The surface covered by this antibody Fv is a mostly helical face of an XRE-family helix-turn-helix transcriptional regulator from Streptosporangiaceae. A histidine and a threonine lie at its middle, and an acidic stretch and a few aliphatic side chains lie alongside. Every structure and binding outcome described here comes from computation, not from experiment.

The target sequence is: MTTRQVVAPGRLNQNPKAVRRQRLIAGLSQKALAEKAGVSANHMCNIERGHRSASVEMLHRIATALECDIEGLLAE

The starting Fv is: VH: QVQLQESGPELVKPGASVKISCKASGYTSTNASNSWVKQSNGKSLEWIGIIFTERGKTNYNQKFKGKATLTVDQASSTAYMQLNSLTSEDSAVYYCVRREIISDPKFYWGQGTTLTVSS VL: DIVLTQSPSSIYASLGERVTLTCKASQDIFGLLNWFQQKPGKSPKTLIYRADILKDGVPSRFSGGGSGQDYSLTISSLEFEDIGIYYCLQYFKRPYTFGGGTRLEIK

The predicted pose of the binder on its target:
């Protein structure tokens, strides 16, 4: 895609790449992380792809399941 | 509901070590965190550190690195804190605090363990 | 470290009075703040989590609010059982930190 269409950056609460990285460090599949955090597997996939923003509450559950700080999962 | 039972009061001499336990009962999971909190003079509250029960990963308040060591026995749902090289400054009430991951952020508090360090 | 400054340090109030406690953080903590009550000789009890969510079983006269750096706990109509010390806790960034507490007593 070569279009110059502006996407509204920063509307995501999470940094999708950081969420994925921390999940891989923890050795968890998206499904396993979703189960641990009490979210749907589809929702977890969309959070990691940047197609859906995770609420602060949801990110806190994800961070706890990953045994990391929520600060490391937040968008900059 | 989760209930936390800490070990009983300790009276120890300076230079000794002590190990405080915190047994979780009721509906518990392997997917939780245990923190420890020091309360001095019935007022000041300080977070000592956290241990995650599934993988045993720890994070310490810098002030307590070298003083406290956190461990967990997942099979018995018991968290431990060892305090080393005790001085009178370590005399306090110590609370274990548990949070189940899905119950964000419900903190369950133990009853407290009173530690008295006296010569 | 994130410093939490609670004010006032003490409140003396009458039964039925509206009471408000404040907790100011040294930086944005994104609402990751709990309030808890401690009575003498007892373990703390959580009242409010995530700044404004009342824990199940806590009387509806308690409410929390705020965002960013500025948070508050309100008791709409003070009762005798509300005597104790109230603390805020931030869990946004390690080390987790507590406010110094607000002592609540009845005239």
């Amino acid at each position: 895609m070569t279009t110059r269409q502006v996407v509204a950056p920063g509307r995501l609460n999470q940094n999708p790449k950081a969420v994925r990285r921390q999940r891989l460090i923890a050795g968890l599949s998206q499904k396993a992380l979703a189960e641990k955090a009490g979210v749907s597997a589809n929702h977890m996939c969309n959070i990691e792809r940047g197609h859906r923003s995770a609420s602060v509450e949801m990110l806190h559950r994800i961070a706890t399941a990953l045994e990391c700080d929520i600060e490391g999962l937040l968008a900059e | 509901q989760v209930q936390l039972q800490e070990s009983g009061p300790e009276l120890v001499k300076p230079g000794a070590s002590v190990k405080i336990s915190c047994k979780a009962s009721g509906y518990t999971s392997t997917n939780a965190s245990n923190s420890w909190v020091k309360q001095s003079n019935g007022k000041s509250l300080e977070w000592i550190g956290i241990i995650f029960t599934e993988r045993g990963k720890t994070n310490y308040n810098q002030k307590f690195k070298g003083k406290a060591t956190l461990t967990v026995d997942q099979a018995s749902s018991t968290a431990y804190m060892q305090l080393n090289s005790l001085t009178s400054e370590d005399s306090a009430v110590y609370y274990c605090v548990r949070r189940e991951i899905i119950s964000d952020p419900k903190f369950y508090w133990g009853q407290g363990t009173t530690l008295t360090v006296s010569s | 470290d994130i410093v939490l400054t609670q004010s006032p340090s003490s409140i003396y109030a009458s039964l039925g009075e509206r009471v408000t406690l404040t907790c100011k953080a040294s930086q944005d903590i994104f609402g990751l703040l709990n309030w808890f009550q401690q009575k003498p000789g007892k373990s703390p009890k959580t009242l409010i989590y995530r700044a404004d969510i009342l824990k199940d079983g806590v009387p509806s006269r308690f409410s929390g609010g705020g965002s960013g750096q500025d948070y508050s706990l309100t008791i709409s109509s003070l009762e005798f059982e509300d005597i104790g010390i109230y603390y805020c806790l931030q869990y946004f960034k390690r080390p987790y930190t507590f406010g110094g507490g607000t002592r609540l007593e009845i005239k």

Numbering runs sequentially along each chain, without an antibody scheme. Binder residues are marked VH or VL, and unmarked residues belong to the target. At the outset, CDR-H3 lies over His60, Arg61 and Thr64, CDR-H2 gathers around Glu67, and VH Asn31 and VH Glu54 reach Lys36. The light chain covers Val56, Glu57, His60 and much of the stretch from Asp69 to Leu74. Each candidate is made from, and compared with, the parent sequence, meaning the best design so far.

The first candidate changes VH Ile101 to Pro and VL Leu32 to Thr. The isoleucine rests on Arg61 and Thr64, the leucine on Val56, His60 and Ile70. With these mutations, predicted affinity stays about where it was, and the parent sequence is kept. Both positions lose most or all of their contact, but the pose shifts, bringing VH Ile102 onto Glu67 and VL Phe30 onto Val56, which may compensate.

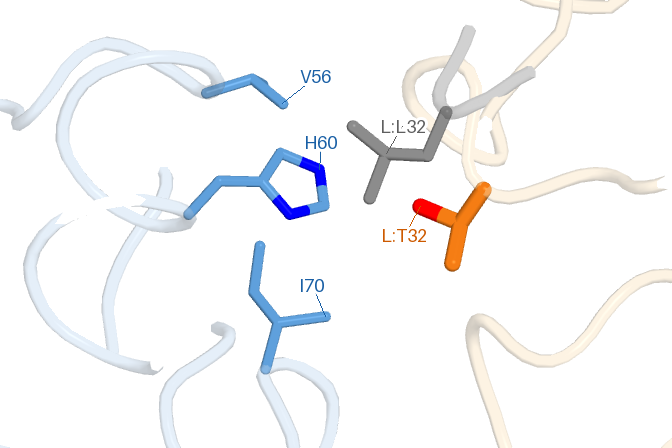
VL Leu32 to Thr beside Val56, His60 and Ile70, with the old side chain gray, the new one orange and target residues blue. Only one of the repeated predictions is pictured each time, with dashes for its possible hydrogen bonds; the text goes by what most predictions agree on, which may be fewer bonds.

The next candidate combines VH Phe52 to Trp with VL Leu32 to Ile, VL Arg50 to Gly and VL Phe92 to Tyr. The original residues contact, respectively, Thr64 and Glu67; Val56, His60 and Ile70; Glu57; and Ile70, Glu71 and Leu74. With these in place, the target is predicted to be engaged worse than by the parent sequence. No reliable pose emerges, so contacts cannot explain the loss.

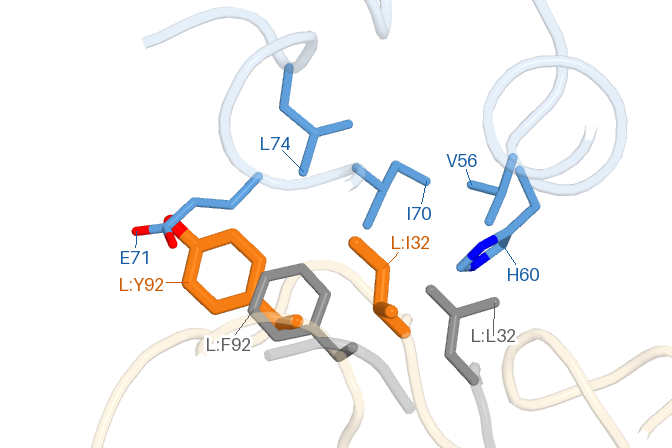
VL Phe92 to Tyr and VL Leu32 to Ile, near Val56, His60, Ile70, Glu71 and Leu74.

VH Arg55 to Lys and VL Arg50 to Ala replace arginines that form salt bridges with Glu67 and Glu57, respectively. The change is neutral for computed binding and is not retained. The new residues only graze those glutamates, while VL Phe30 gains Val56. Neither salt bridge seems essential, perhaps because water competes well for surface charges.

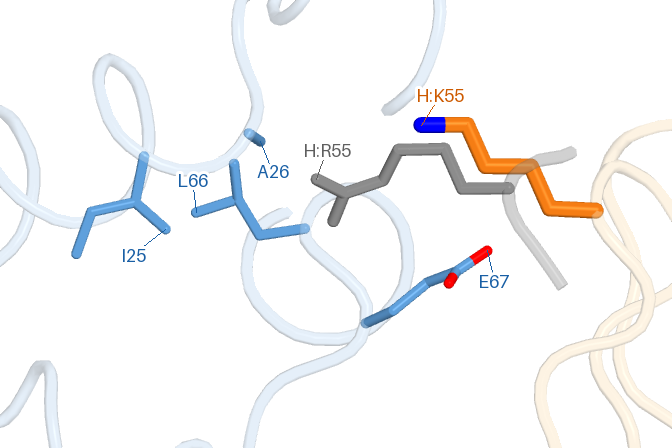
VH Arg55 to Lys, with Ile25, Ala26, Leu66 and Glu67.

VH Phe52 to Tyr alters the ring on Thr64 and Glu67, and VH Arg99 to Tyr replaces a hydrogen-bond partner of His60 and Thr64. Given both mutations, predicted affinity rises sharply, and this candidate becomes the parent sequence. VH Tyr52 sits as the phenylalanine did. VH Tyr99 keeps a hydrogen bond to His60 and lays its ring against His60 and Thr64. That added packing is a plausible cause, although the mutations arrive together.

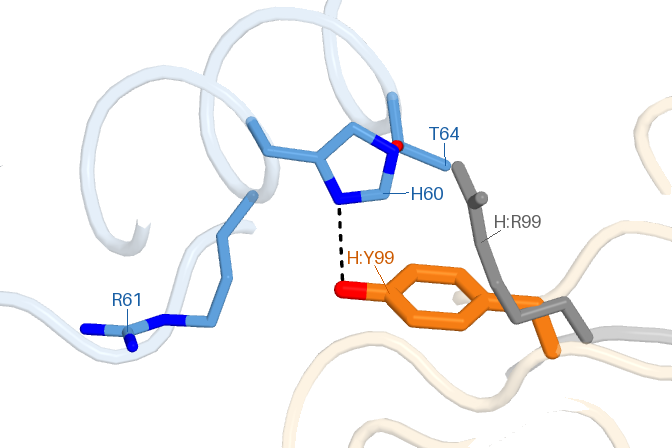
VH Arg99 to Tyr, with His60, Arg61 and Thr64.

VH Glu54, salt-bridged to Lys36, is next mutated to Gly, and VL Phe30, now resting on Leu74, to Tyr. With this pair in place, the modelled target is engaged better, and both are carried forward. The tyrosine stays on Leu74, the glycine just brushes Glu67, and Lys36 loses its salt bridge and its backbone hydrogen bond from VH Asn31. These contacts do not account for the gain.

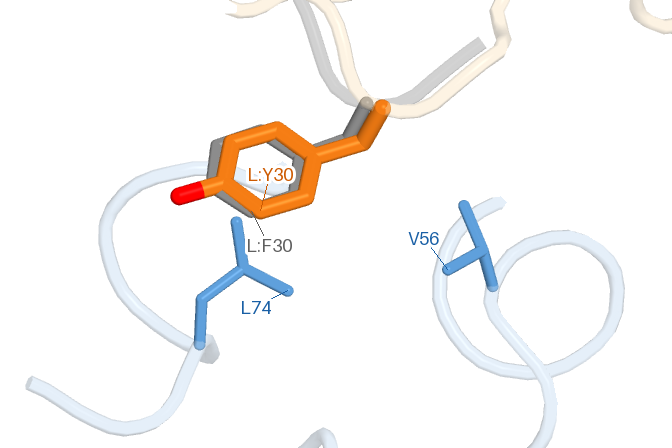
VL Phe30 to Tyr, with Val56 and Leu74.

Another candidate pairs VH Ser33 to Gly with VH Lys57 to Ile. The serine skims Thr64, while the lysine lies against Glu67 and makes a backbone hydrogen bond with it. The change hurts predicted binding and is dropped. Isoleucine preserves both interactions, and glycine loses only a marginal contact. The cause is unclear, though altered loop flexibility could contribute.

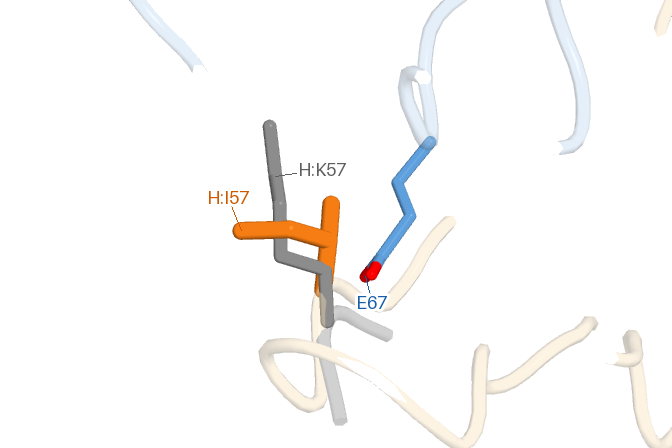
VH Lys57 to Ile, beside Glu67.

VH Tyr52 to Phe, VH Tyr99 to Lys and VL Phe92 to Val alter three rings: one on Thr64 and Glu67, one on His60 and Thr64, and one on Ile70, Glu71 and Leu74. In this event, affinity is expected to fall steeply, and the parent sequence stands. VH Phe52 keeps its contacts, but VH Lys99 loses Thr64 and the hydrogen bond to His60. VL Val92 gives up Leu74 while bonding to the Glu71 backbone. Thinner packing at these two sites probably contributes.

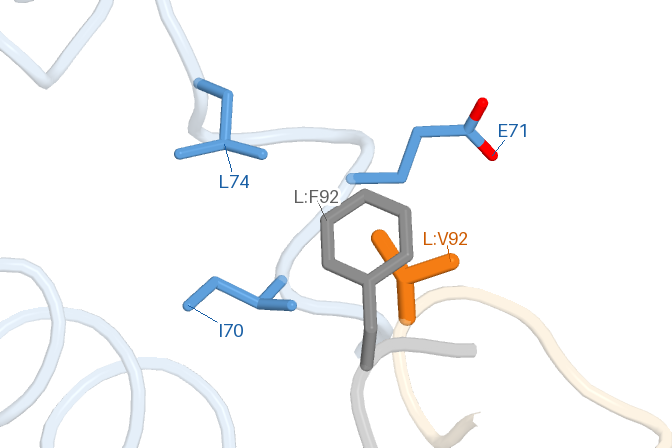
VL Phe92 to Val, with Ile70, Glu71 and Leu74.

VH Pro105 to Ile and VL Leu32 to Val exchange a proline touching Arg61 and a leucine spanning Val56 and Ile70. So mutated, the Fv is predicted to engage the target less well than the parent sequence. The isoleucine finds no lasting partner, the shorter valine reaches only Ile70, and VL Phe92 slips off Ile70. Looser hydrophobic packing may be responsible, although threonine at VL position 32 was tolerated in a shifted pose.

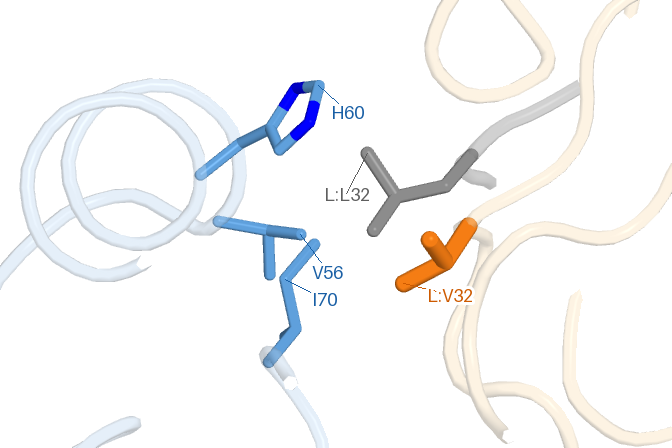
VL Leu32 to Val, with Val56, His60 and Ile70.

VL Leu32 to Val then recurs with VL Phe92 to Arg, which replaces the ring over Ile70, Glu71 and Leu74. This combination hurts computed binding and is set aside. Valine again misses Val56, arginine touches Glu71 and Leu74 but not Ile70, and VL Lys93 loses its salt bridge to Glu71. The shared valine is a suspect in both candidates, but neither tests it alone.

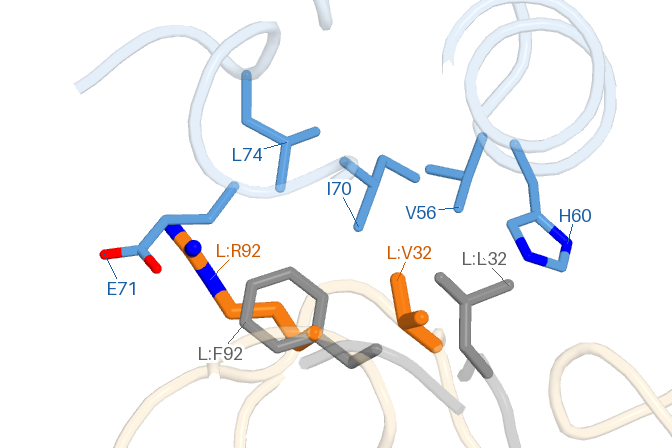
VL Phe92 to Arg and VL Leu32 to Val, near Val56, His60, Ile70, Glu71 and Leu74.

The following candidate carries VH Asn31 to Val, VH Ile101 to Val, VL Lys93 to Arg and VL Arg94 to Thr. Beforehand, the asparagine hydrogen-bonds to Lys36, the isoleucine covers Ala37, Arg61, Thr64 and Ala65, and the lysine and arginine pair with Glu71 and Asp69, respectively. With all four, predicted affinity increases, giving a new parent sequence. VH Val31 nestles against Lys36 and Ala65, and VH Val101 retains Ala37, Arg61 and Thr64. VL Arg93 maintains the Glu71 salt bridge, while VL Thr94 hydrogen-bonds to Asp69. Compact nonpolar groups may suit the alanines, and a short hydroxyl donor the aspartate, but the credit cannot be divided.

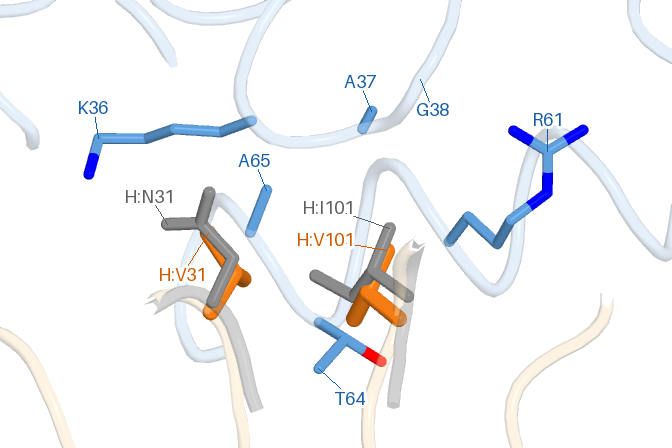
VH Ile101 to Val and VH Asn31 to Val, among Lys36, Ala37, Arg61, Thr64 and Ala65.

VH Val31 to Gln, VH Gly54 to Lys, VH Arg55 to Leu and VL Arg50 to His come together. The valine contacts Lys36 and Ala65, and the glycine brushes Glu67. VH Arg55 holds Ala26, the Leu66 backbone and Glu67, while VL Arg50 pairs with Glu57. With these mutations in place, modelled engagement is poorer, and none is kept. Glutamine loses Ala65, leucine and histidine touch the glutamates without salt bridges, and VH Lys54 approaches Lys36. Since both bridges were lost harmlessly before, charge repulsion or reduced packing seems the likelier cause.

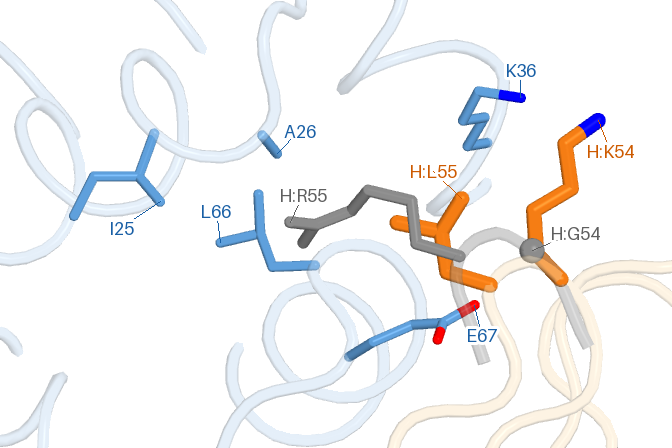
VH Arg55 to Leu and VH Gly54 to Lys, with Ala26, Lys36, Leu66 and Glu67.

VH Pro105 to Gly and VL Ile53 to Asn affect residues that now make no stable contact, and VL Phe92 to Leu replaces a ring now lying on Val56 and Ile70. The change helps predicted binding, and all three enter the parent sequence. VL Leu92 rests on Glu71 and forms main-chain hydrogen bonds with Ile70 and Glu71. VH Gly105 grazes His60, VH Phe107 settles onto it, and VL Gln27 bonds to Glu71, while VL Asn53 stays clear. The loops may be seated better, even though VH Asp104 now approaches the like-charged Glu57.

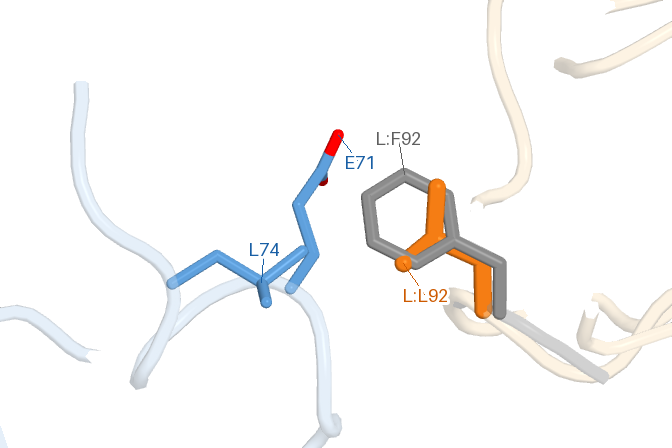
VL Phe92 to Leu beside Glu71 and Leu74, with the old binder overlaid on the new pose.

Next come VH Val31 to Asn, VH Tyr99 to Phe, VH Ile102 to Leu and VL Arg93 to Lys. The valine touches Lys36, Thr64 and Ala65, the tyrosine His60 and Thr64, the isoleucine nothing consistently, and the arginine Asp69 and Glu71. After these mutations, affinity is expected to stay put, as does the parent sequence. Asparagine bonds to the Lys36 backbone, leucine scarcely reaches the target, and lysine lacks the Glu71 salt bridge. VH Phe99 still covers His60 and Thr64, suggesting that the ring matters more than its hydroxyl.

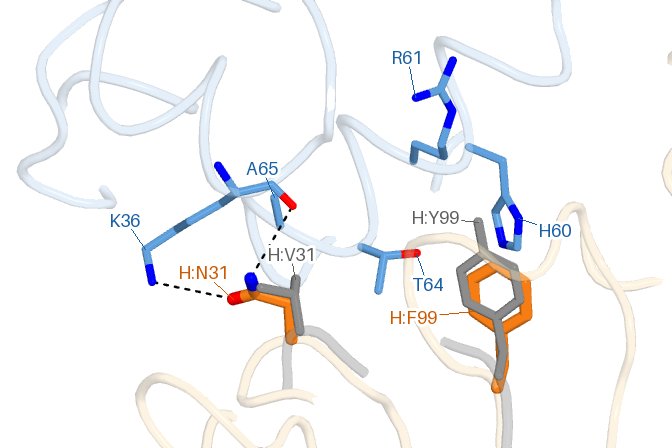
VH Val31 to Asn and VH Tyr99 to Phe, with Lys36, His60, Arg61, Thr64 and Ala65.

VH Tyr99 to Thr, VL Tyr91 to Trp and VL Leu92 to His involve two rings on His60, which also touch Thr64 and Ile70 respectively, and the backbone partner of Ile70 and Glu71. With these in place, the target is predicted to be engaged far worse than by the parent sequence. Threonine and tryptophan retain only His60, and the histidine loses the main-chain bonds. Both steep declines so far include removal of the ring at VH position 99, though here the light-chain losses may matter as much.

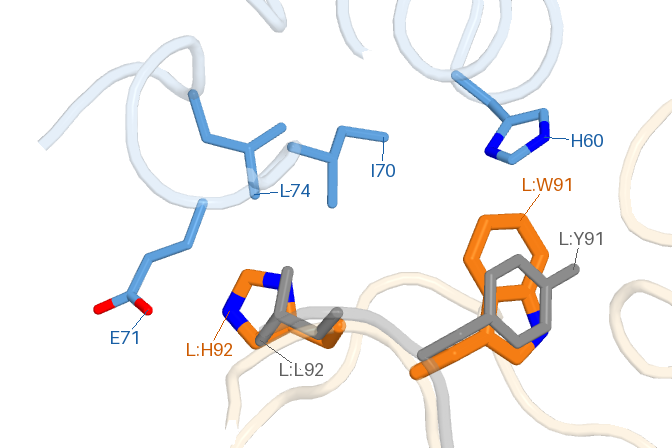
VL Leu92 to His and VL Tyr91 to Trp, with His60, Ile70, Glu71 and Leu74.

VH Arg55 to Gly removes the side chain contacting Ala26, Leu66 and Glu67, and VH Asp104 to Ser removes the negative charge near Glu57. The change is neutral for modelled binding and is not adopted. Glycine keeps a backbone hydrogen bond with Glu67, serine lightly touches Glu57 and Arg61, and VL Arg50 regains its Glu57 salt bridge. Relief of repulsion may offset the lost contacts, or both effects may be small.

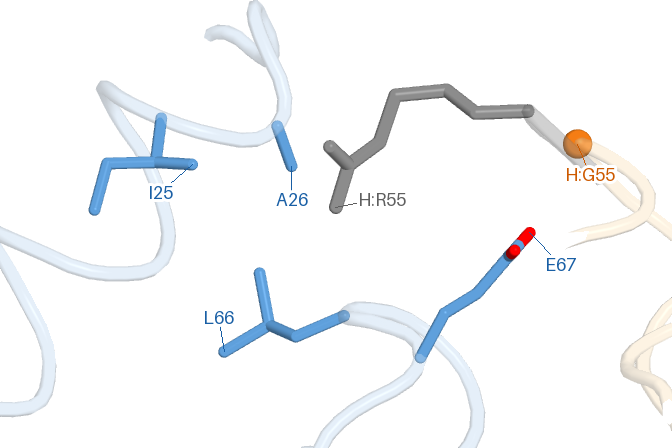
VH Arg55 to Gly, with Ile25, Ala26, Leu66 and Glu67.

VH Tyr52 to Phe and VH Val101 to Ile restore starting residues, the first against Thr64 and Glu67, the second against Ala37, Arg61 and Thr64. With both reversions, predicted affinity is about the same, and the parent sequence remains. The contacts are unchanged too. This apparent indifference at VH position 52 points to VH Tyr99 as the source of the earlier large gain.

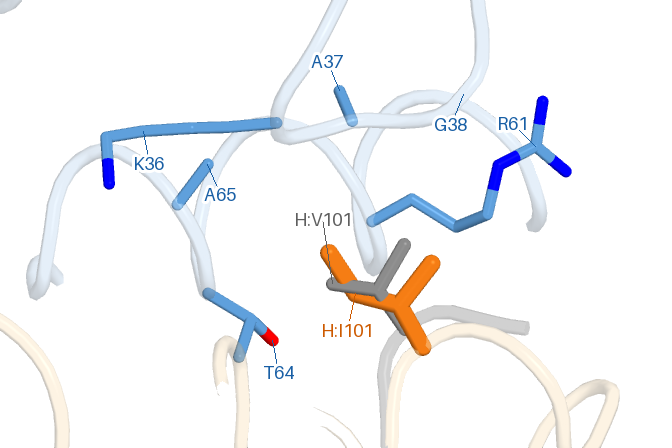
VH Val101 to Ile, among Lys36, Ala37, Arg61, Thr64 and Ala65.

VH Lys57 to Gln and VH Gly105 to Ser alter a residue lying against Glu67 and one skimming His60. With this pair in place, the modelled target is engaged about as well as by the parent sequence, which is retained. Glutamine preserves the packing and backbone bond at Glu67, so a positive charge seems unnecessary there. Serine hydrogen-bonds to Glu57, and VH Asp104 no longer crowds that charge, without evident net benefit.

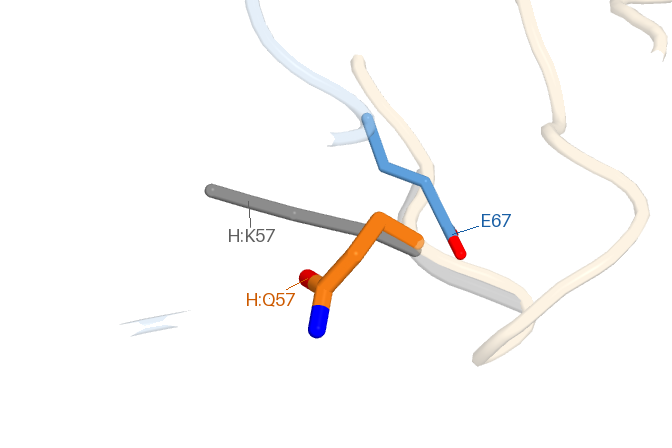
VH Lys57 to Gln, beside Glu67.

The best design overall has a confidently modelled interface and is predicted to bind far better than the starting Fv. Its mutations give VH Val31, VH Tyr52, VH Gly54, VH Tyr99, VH Val101 and VH Gly105, along with VL Tyr30, VL Asn53, VL Leu92, VL Arg93 and VL Thr94.

Its sequence is: VH: QVQLQESGPELVKPGASVKISCKASGYTSTVASNSWVKQSNGKSLEWIGIIYTGRGKTNYNQKFKGKATLTVDQASSTAYMQLNSLTSEDSAVYYCVRYEVISDGKFYWGQGTTLTVSS VL: DIVLTQSPSSIYASLGERVTLTCKASQDIYGLLNWFQQKPGKSPKTLIYRADNLKDGVPSRFSGGGSGQDYSLTISSLEFEDIGIYYCLQYLRTPYTFGGGTRLEIK

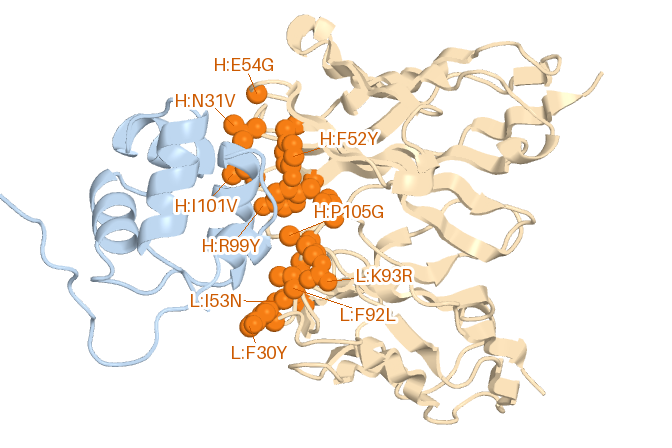
The whole final complex, with the target pale blue, the binder pale orange and side chains that differ from the start as orange spheres.

The predictions favor, above all, an aromatic ring at VH position 99, tyrosine or phenylalanine, lying across His60 and Thr64. Around it they favor either of those rings at VH position 52, valine or isoleucine at VH position 101, and VL Tyr91 and VL Leu32 against Ile70. Along the acidic stretch, hydrogen bonds appear more useful than any single salt bridge: the CDR-H2 backbone meets Glu67, VL Thr94 meets Asp69, and VL Leu92 pairs with the main chain of Ile70 and Glu71.

Because mutations always come in groups, the cautions are inferences. The predictions disfavor lysine or threonine at VH position 99, valine at VL position 32, a positive charge beside Lys36, and CDR-L3 substitutions that give up the hold on Ile70.